The starting design is a 114-residue nanobody set against a dinitrogenase iron-molybdenum cofactor biosynthesis protein from the Parcubacteria group. It meets its target mostly with CDR2 and the neighbouring framework, while CDR1 and CDR3 play smaller parts.

The target, possibly one domain of the full protein: MKVCVTSSGPDLNSLVDLRFGRCLYFIFVDSEDEDKIDVVPNKGIEAARGAGIQSAQTVIDQGAEAVISGNMGPNSFMVLTSSRIKIFQTLPGLTVKEAIEAFRNNNLPEITQPVGPGFGAKFGRGGHGGRGKGFGLRRRGR

The starting nanobody: QVQLQESGGGLVQAGGSLRLSCAASGSDFDIIKMGWYRQAPGKQREFVAISIAGILIYAGSVKGRFTISRDNAKNTVYLQMNSLEPEDTAVYYCNVRTEEGDYWGQGTQVTVSA

The two are predicted to dock like this:
């Protein structure tokens, strides 16, 4: 199975990028052969509009059967699902390789509707700035 | 700041077992992710096992042989390594991620002899 992960960098040790349409890189991996990777910088990041559709087309053109990402607008969602590409929600803080292994272990939820910026707020400890309740909720660090 | 104290590395024969532990201490902090990574000579660092949001994720090369566990009350992560093979020889690093960033231990050598 060919899987796309949205990434903040060009390798498997890079952190996942939670943004689908404006991620920095698309990384394509065969879920059964980690040596088969393709790295595609996201040219759509500079688009004034239509980044999500352009990004979805890139994923389709590369032949991915699944996408691991975070925030996804309705246009990207519809284009991907119309092409029968399954979409999975990553956990914030994973590297690309960790997200792929979570996917293999069935630890990532499938996205069945578009995901806005608030998604994942229940996904763990508190959030940054008090908005992400499950993530990074301060206790005392300073 | 977070300080990490690793223990449990050493030399073991193939087929043997080791248990690594890593305790996080220092200023008050909320830990998002804890886990183990390893780096063999001449290779890039790779994850071994992580605990995040109550979920345990293993690298395929160790699944079934290694078990990670986490004690959130003590901010400690453990790695039970069974059925060790020479290919598991590496420096093992503890990693903790907080809202403030990633923290790494200094590493502990695990050497598996044939």
């Amino acid at each position: 199975m060919k899987v796309c992960v949205t990434s903040s960098g060009p390798d498997l040790n890079s952190l996942v990028d939670l943004r689908f349409g404006r991620c920095l890189y698309f990384i394509f991996v065969d879920s059964e052969d980690e040596d088969k990777i393709d790295v595609v910088p996201n040219k759509g990041i500079e688009a004034a509009r239509g980044a999500g559709i352009q990004s979805a087309q890139t994923v389709i053109d590369q032949g991915a059967e699944a996408v691991i990402s975070g925030n996804m607008g309705p246009n990207s969602f519809m284009v991907l699902t119309s092409s029968r590409i399954k979409i999975f929600q990553t956990l914030p803080g994973l590297t690309v390789k960790e997200a792929i292994e979570a996917f293999r272990n069935n630890n990532l939820p499938e996205i069945t509707q578009p995901v806005g910026p608030g998604f994942g707020a229940k996904f763990g400890r508190g959030g940054h700035g008090g908005r992400g309740k499950g993530f990074g909720l301060r206790r005392r660090g300073r | 700041q977070v300080q990490l104290q690793e223990s449990g590395g050493g030399l073991v024969q193939a087929g043997g077992s080791l248990r690594l532990s890593c305790a996080a201490s220092g200023s008050d902090f909320d830990i998002i992710k804890m886990g183990w990574y390893r780096q063999a000579p001449g290779k890039q660092r790779e994850f071994v096992a992580i605990s995040i949001a109550g979920i345990l994720i293993y690298a395929g090369s160790v699944k079934g042989r290694f078990t990670i566990s986490r004690d959130n009350a003590k901010n400690t992560v453990y790695l039970q390594m069974n059925s060790l093979e020479p290919e598991d020889t590496a420096v093992y690093y503890c990693n903790v991620r907080t809202e403030e960033g990633d923290y790494w231990g200094q590493g502990t050598q695990v050497t598996v002899s044939a």

Residues are numbered sequentially along each chain, not by an antibody scheme. In the binder's CDR2, I50 lies against target E98, I52 against L91 and L94, I55 against N107, and I57 across L94, E101 and A102. Binder K33 forms a salt bridge with target E98 and a hydrogen bond to the backbone of G93. From the framework, Y37 hydrogen-bonds to target E98 and K63 to N105, while F47 covers K97, E98 and E101. In CDR3, R97 rests on target L15.

All structures and outcomes here are computed rather than measured, with each effect coming from a comparison of predicted interfaces. Each design is made from, and judged against, the best so far, called the incumbent.

What does L56N do in the binder's CDR2? Predicted binding is about the same, so the incumbent stays. The leucine only grazes target N107, whereas the asparagine version makes a backbone hydrogen bond to it in a shifted pose. A new hydrogen bond need not bring a net gain.

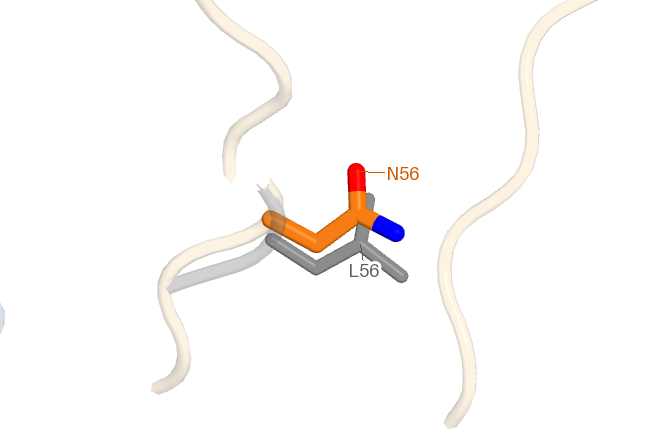
L56N, with the old side chain gray and the new one orange; target residues, blue in close-ups, are too distant to appear here. Dashes in these pictures mark polar contacts in a single prediction; the text follows the consensus of the predictions, so the two can differ.

What about I57D+E99S+E100S, spanning CDR2 and CDR3? This design is a poorer predicted binder and is set aside. I57 had covered target L94, E101 and A102, and neither CDR3 glutamate had a lasting contact; the variant cannot be placed reliably. An aspartate beside a leucine and a glutamate is a plausible culprit, though the three changes cannot be separated.

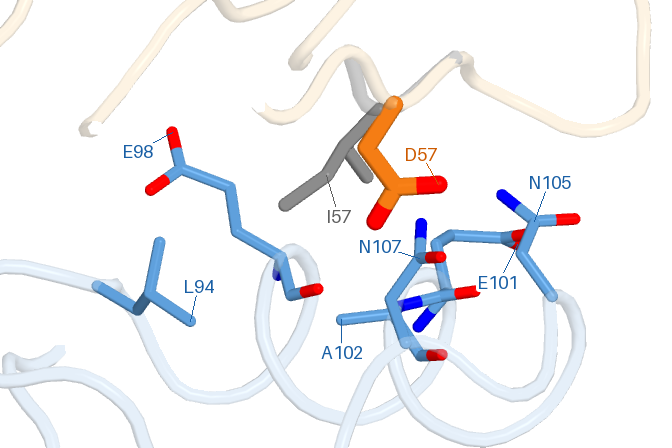
I57D laid onto the earlier pose, among target L94, E98, E101, A102, N105 and N107.

How does I52V+I55T+E100S fare in the same two loops? Predicted binding is stronger, and this becomes the incumbent. As the pose shifts, the smaller V52 keeps target L91 and trades L94 for P92. T55 keeps target N107 and adds L91, and binder I32 comes to rest on P92. S100, like the glutamate before it, has no regular partner. The shorter CDR2 side chains may let the binder settle against the target's L91 and P92 loop, but no single change can claim the gain.

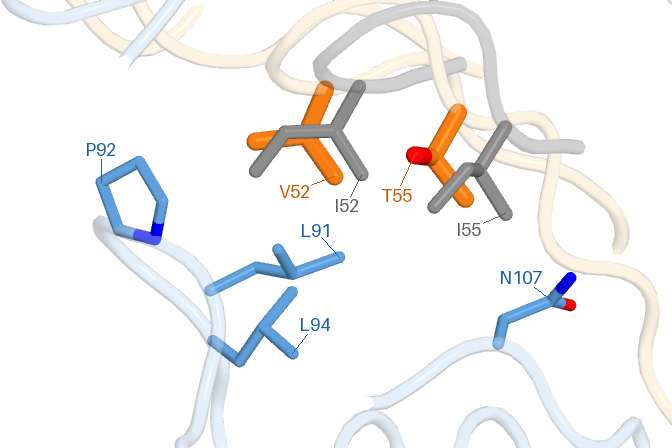
I52V and I55T with target L91, P92, L94 and N107.

What does L56N do on this new background? It leaves predicted binding essentially level and is not kept. The pose moves, but leucine and asparagine both merely brush target N107, which suggests that this side chain contributes little.

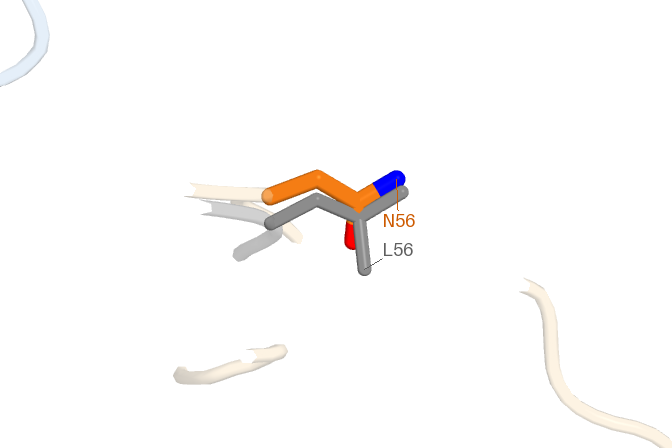
L56N, with no target residue near enough to draw.

How does CDR2 respond to I50P? The result is a far poorer predicted binder. The isoleucine lay against target E98, and with proline no dependable arrangement of the complex emerges. Proline restricts the backbone and lacks an amide hydrogen, so it may distort the strand leading into the loop.

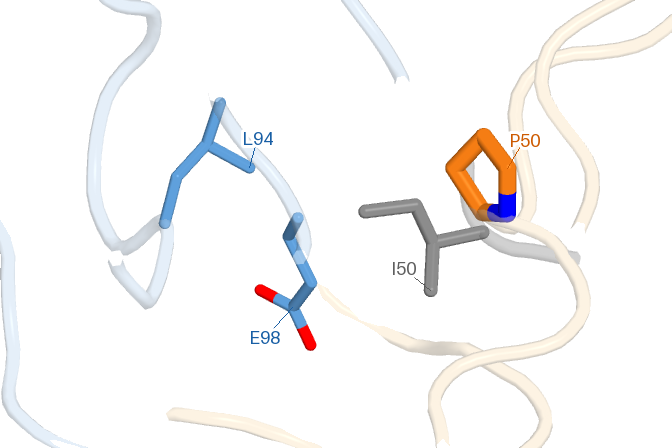
I50P laid onto the earlier pose, beside target L94 and E98.

What comes of A53V+Y58W+E99D, with two changes in CDR2 and one in CDR3? Predicted binding is weaker, and the incumbent stands. Of the original residues, only Y58 holds a steady contact, a backbone hydrogen bond to target N105. The variant's placement is uncertain, so the contacts cannot say which change is responsible.

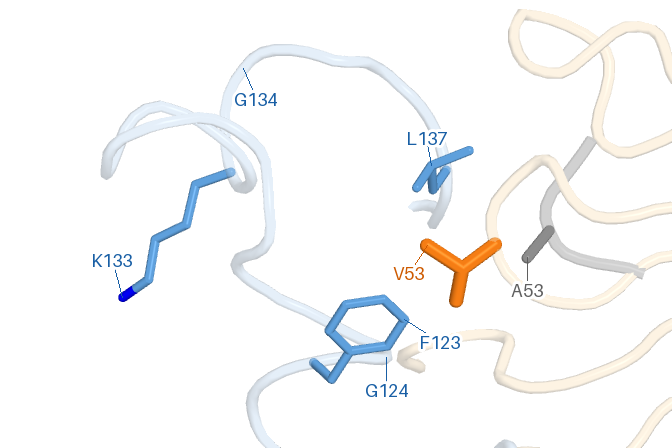
A53V with target F123, G124, K133, G134 and L137.

And A53Q on its own, in CDR2? This is a better predicted binder and takes over as incumbent. Alanine had no consistent contact, but in a shifted pose the glutamine lies against target P92 and F135 and hydrogen-bonds to the F135 backbone. The gain belongs to this one change, probably because glutamine is long enough to reach the target and carries an amide that can pair with exposed backbone.

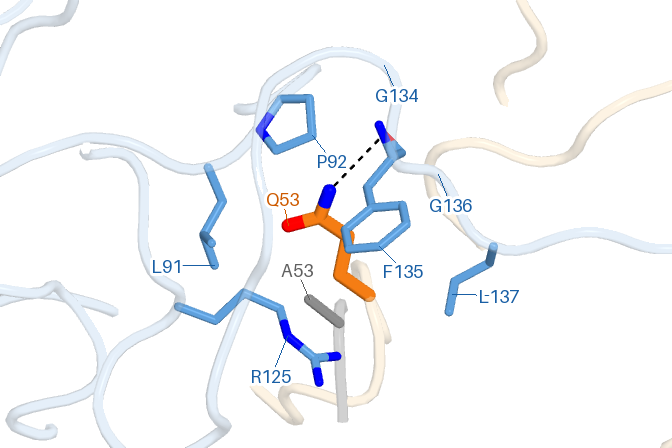
A53Q with target residues including L91, P92, R125 and F135.

Where does G26V+I31L+I57M lead, with two changes in CDR1 and one in CDR2? Predicted binding is much weaker, and all three are dropped. G26 and I31 had no stable hold on the target, while I57 sat on L94, E101 and A102. No trustworthy pose is found for the variant. Flexible methionine may fit that patch less well than isoleucine, although losing a glycine could also disturb CDR1.

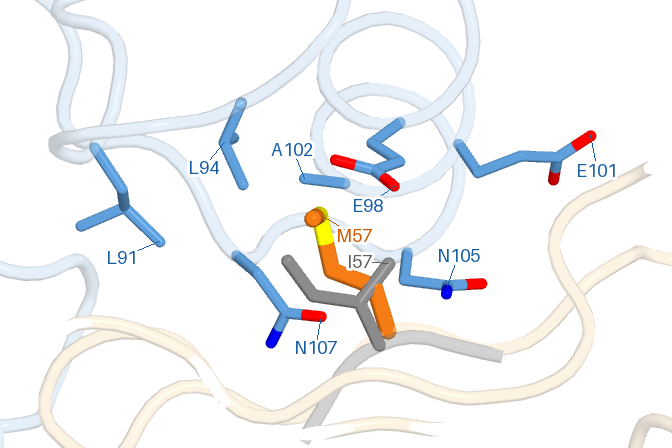
I57M laid onto the earlier pose, with target residues including L94, E101 and A102.

What happens with D28V+I50T+L56N, also across CDR1 and CDR2? Predicted binding is stronger, making this the incumbent. Position 28 has no steady partner before or after, T50 touches target E98 more lightly than isoleucine did, and position 56 still just skims N107. The pose shifts, and binder Y58 regains a backbone hydrogen bond to target N105 that the preceding incumbent lacked. That bond may help, but the contacts do not single out a change. Position 50 can evidently do without a large hydrophobic side chain here, consistent with proline's problem being one of backbone geometry.

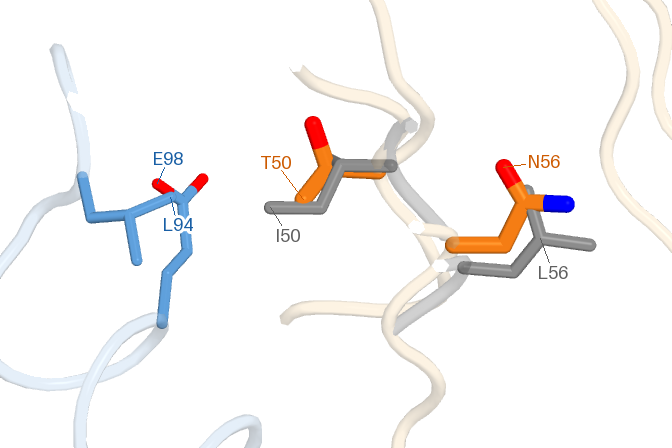
I50T and L56N with target L94 and E98.

How about N56D+I57T+A59L, all within CDR2? This is a much poorer predicted binder, and it is discarded. Beforehand, N56 and A59 made only glancing contact with target N107 and E101 respectively, while I57 lay on its usual patch. Afterwards the binder has no convincing position. Threonine offers less hydrophobic surface than isoleucine, a reasonable suspicion, but the added charge at 56 or bulk at 59 could also matter.

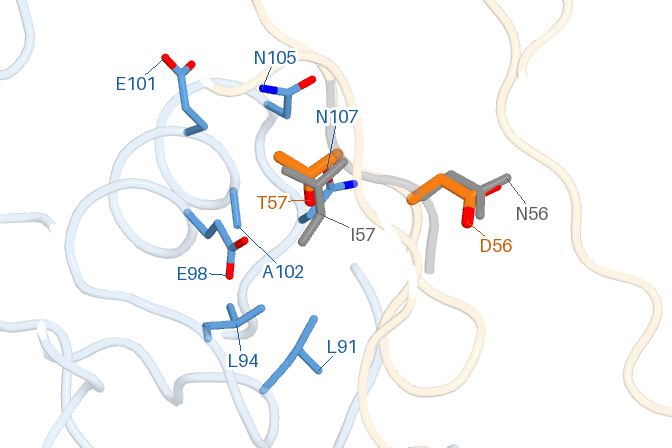
I57T and N56D laid onto the earlier pose, with target residues including L94, E101, A102 and N107.

What is the effect of another CDR2 trio, Q53N+T55S+Y58R? Predicted binding is weaker, so the incumbent remains. Q53, which by now has only target P92 as a steady partner, passes that contact on to asparagine. R58 preserves the backbone hydrogen bond to target N105. The visible loss is at 55, where serine hardly reaches the L91 and N107 that threonine rested on. The missing methyl group may be the cause, though this design does not isolate it.

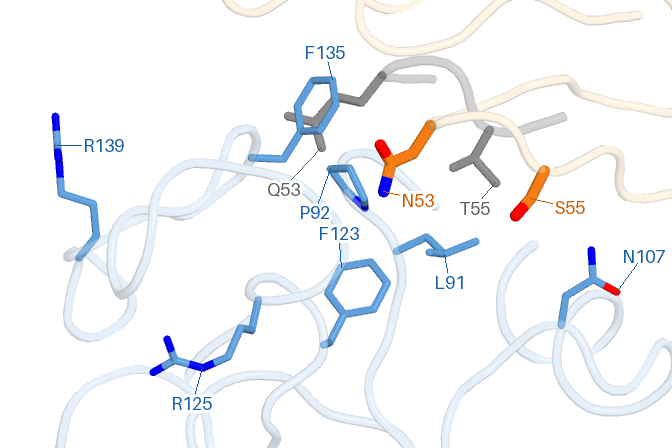
Q53N and T55S with target residues including L91, P92, N107 and F135.

What does D102E do in the binder's CDR3? It gives a better predicted binder and is carried forward. Neither the aspartate nor the longer glutamate makes a lasting contact with the target, so the contacts leave this gain unexplained.

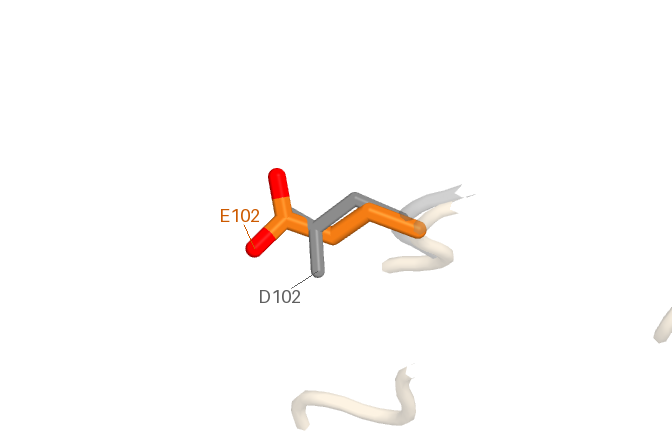
D102E, with no target residue within drawing distance.

How does the single CDR2 change I57E turn out? Predicted binding is far weaker. Isoleucine's fit against target L94, E101 and A102 gives way to a complex with no reliable pose. Glutamate would put a negative charge on a partly hydrophobic surface next to target E98 and E101, so lost packing and repulsion are both likely. This also supports the earlier suspicion about aspartate here.

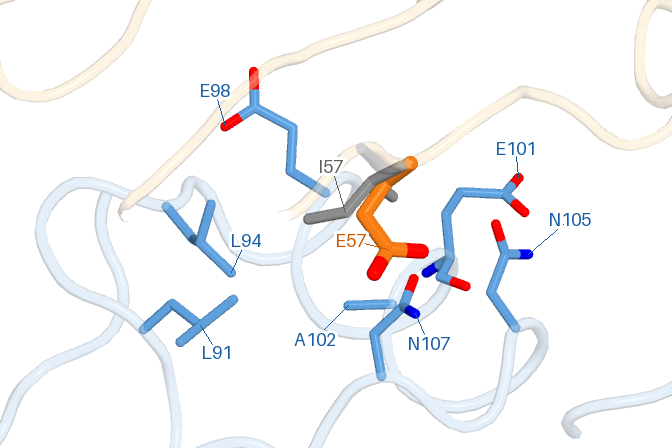
I57E laid onto the earlier pose, with target residues including L94, E98, E101 and A102.

What follows from V52P+Y58H+R97K, in CDR2 and CDR3? The design is a far poorer predicted binder and goes no further. P52 lies against target L91 and L94, where valine had L91 and P92. H58 retains the backbone hydrogen bond to target N105. Binder R97 had reached both L15 and G93 on the target, and lysine keeps only G93. Losing P92, losing L15 or stiffening CDR2 could each contribute.

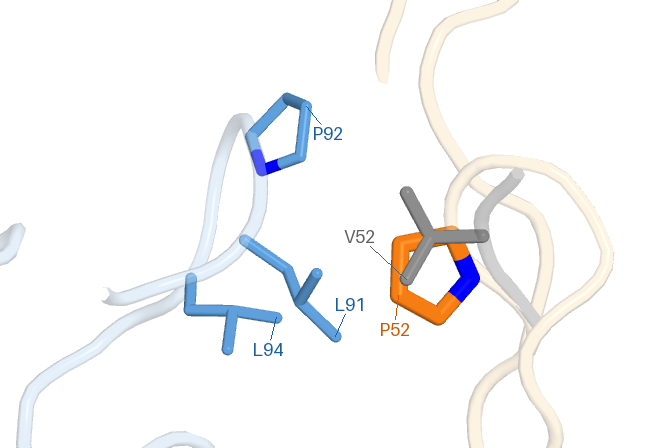
V52P with target L91, P92 and L94, the old binder laid onto the new pose.

And what of V52A alone, at that same CDR2 position? Predicted binding is much weaker, so valine stays. It sits against target L91 and P92, whereas alanine only grazes L91 and L94. Alanine is probably too small to fill the space beside this hydrophobic loop. Trimming isoleucine to valine was part of an earlier gain, but the trend does not continue to a smaller residue.

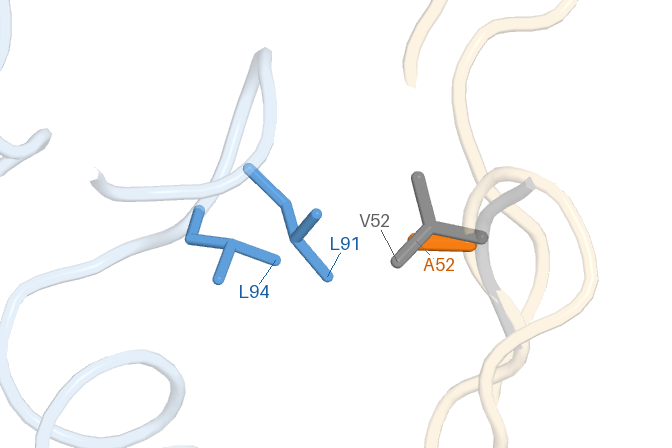
V52A with target L91 and L94, the old binder laid onto the new pose.

How does I57L, a swap between isomers in CDR2, compare? It makes a much poorer predicted binder. Isoleucine covers target L94, E101 and A102, but the leucine version cannot be positioned with any assurance. The two have the same size and similar hydrophobicity, so shape is the likely difference. Isoleucine branches right next to the backbone, which may both support an extended strand and match this patch.

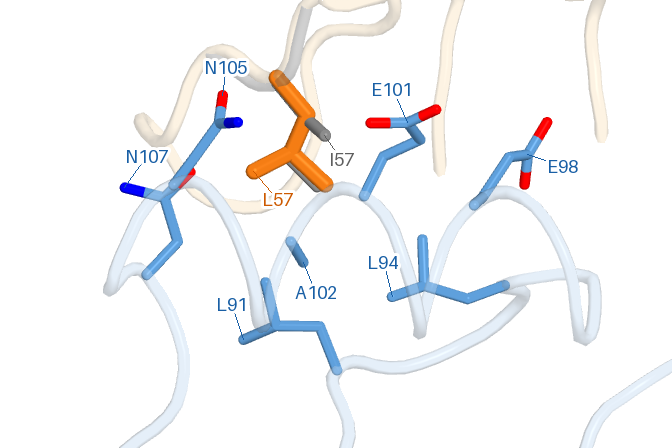
I57L laid onto the earlier pose, with target residues including L94, E101 and A102.

What does A59G do at the end of CDR2? Predicted binding is about unchanged, and the incumbent keeps its alanine. Both residues make only faint contact with target E101, so the methyl group appears to matter little.

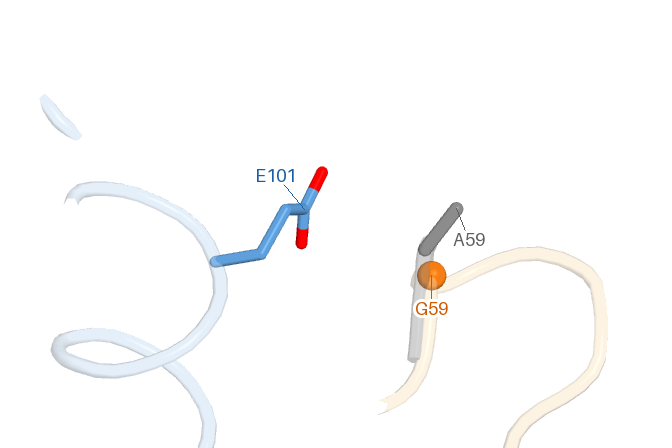
A59G beside target E101.

The best design overall is the incumbent established by D102E, which carries D28V+I50T+I52V+A53Q+I55T+L56N+E100S+D102E. It is a far better predicted binder than the starting nanobody, though its modelled interface is only moderately confident.

Its sequence: QVQLQESGGGLVQAGGSLRLSCAASGSVFDIIKMGWYRQAPGKQREFVATSVQGTNIYAGSVKGRFTISRDNAKNTVYLQMNSLEPEDTAVYYCNVRTESGEYWGQGTQVTVSA

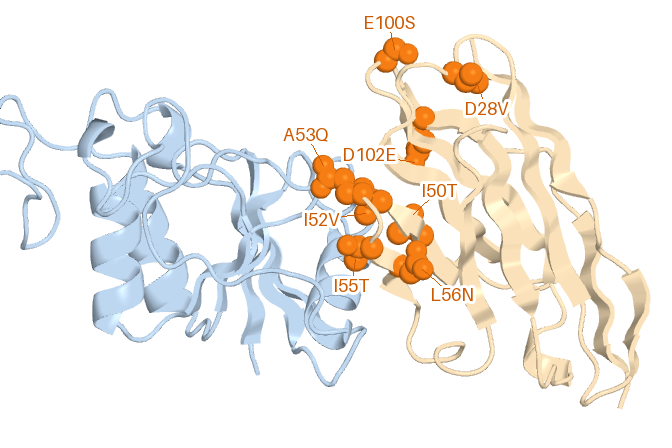
The whole final complex, with the target pale blue, the binder pale orange and the side chains that differ from the start shown as orange spheres.

Against this target, the predictions favor a CDR2 closely fitted to the L91 to L94 loop and the adjoining helix. Binder position 57, over target L94, E101 and A102, wants isoleucine: every design replacing it has weaker predicted binding, even with leucine as the only change. At 52 they favor a compact branched hydrophobic residue, valine, against L91 and P92. Glutamine at 53 reaches P92 and is preferred to alanine. Threonine at 55 suits L91 and N107, though that evidence comes only from combined changes.

Around this core, the favored design meets target E98 with a positive charge from K33 and a hydroxyl from Y37, and lays aromatic F47 over E98 and E101. Binder I32 rests on target P92, K63 and a backbone hydrogen bond at Y58 engage N105, and R97 reaches L15 and G93. None of these binder residues is changed alone, so their importance is inferred from the structure.

The predictions are more relaxed about leucine or asparagine at 56 and alanine or glycine at 59, and they accommodate threonine at 50. They argue against proline at 50, alanine and possibly proline at 52, and acidic or differently shaped side chains at 57.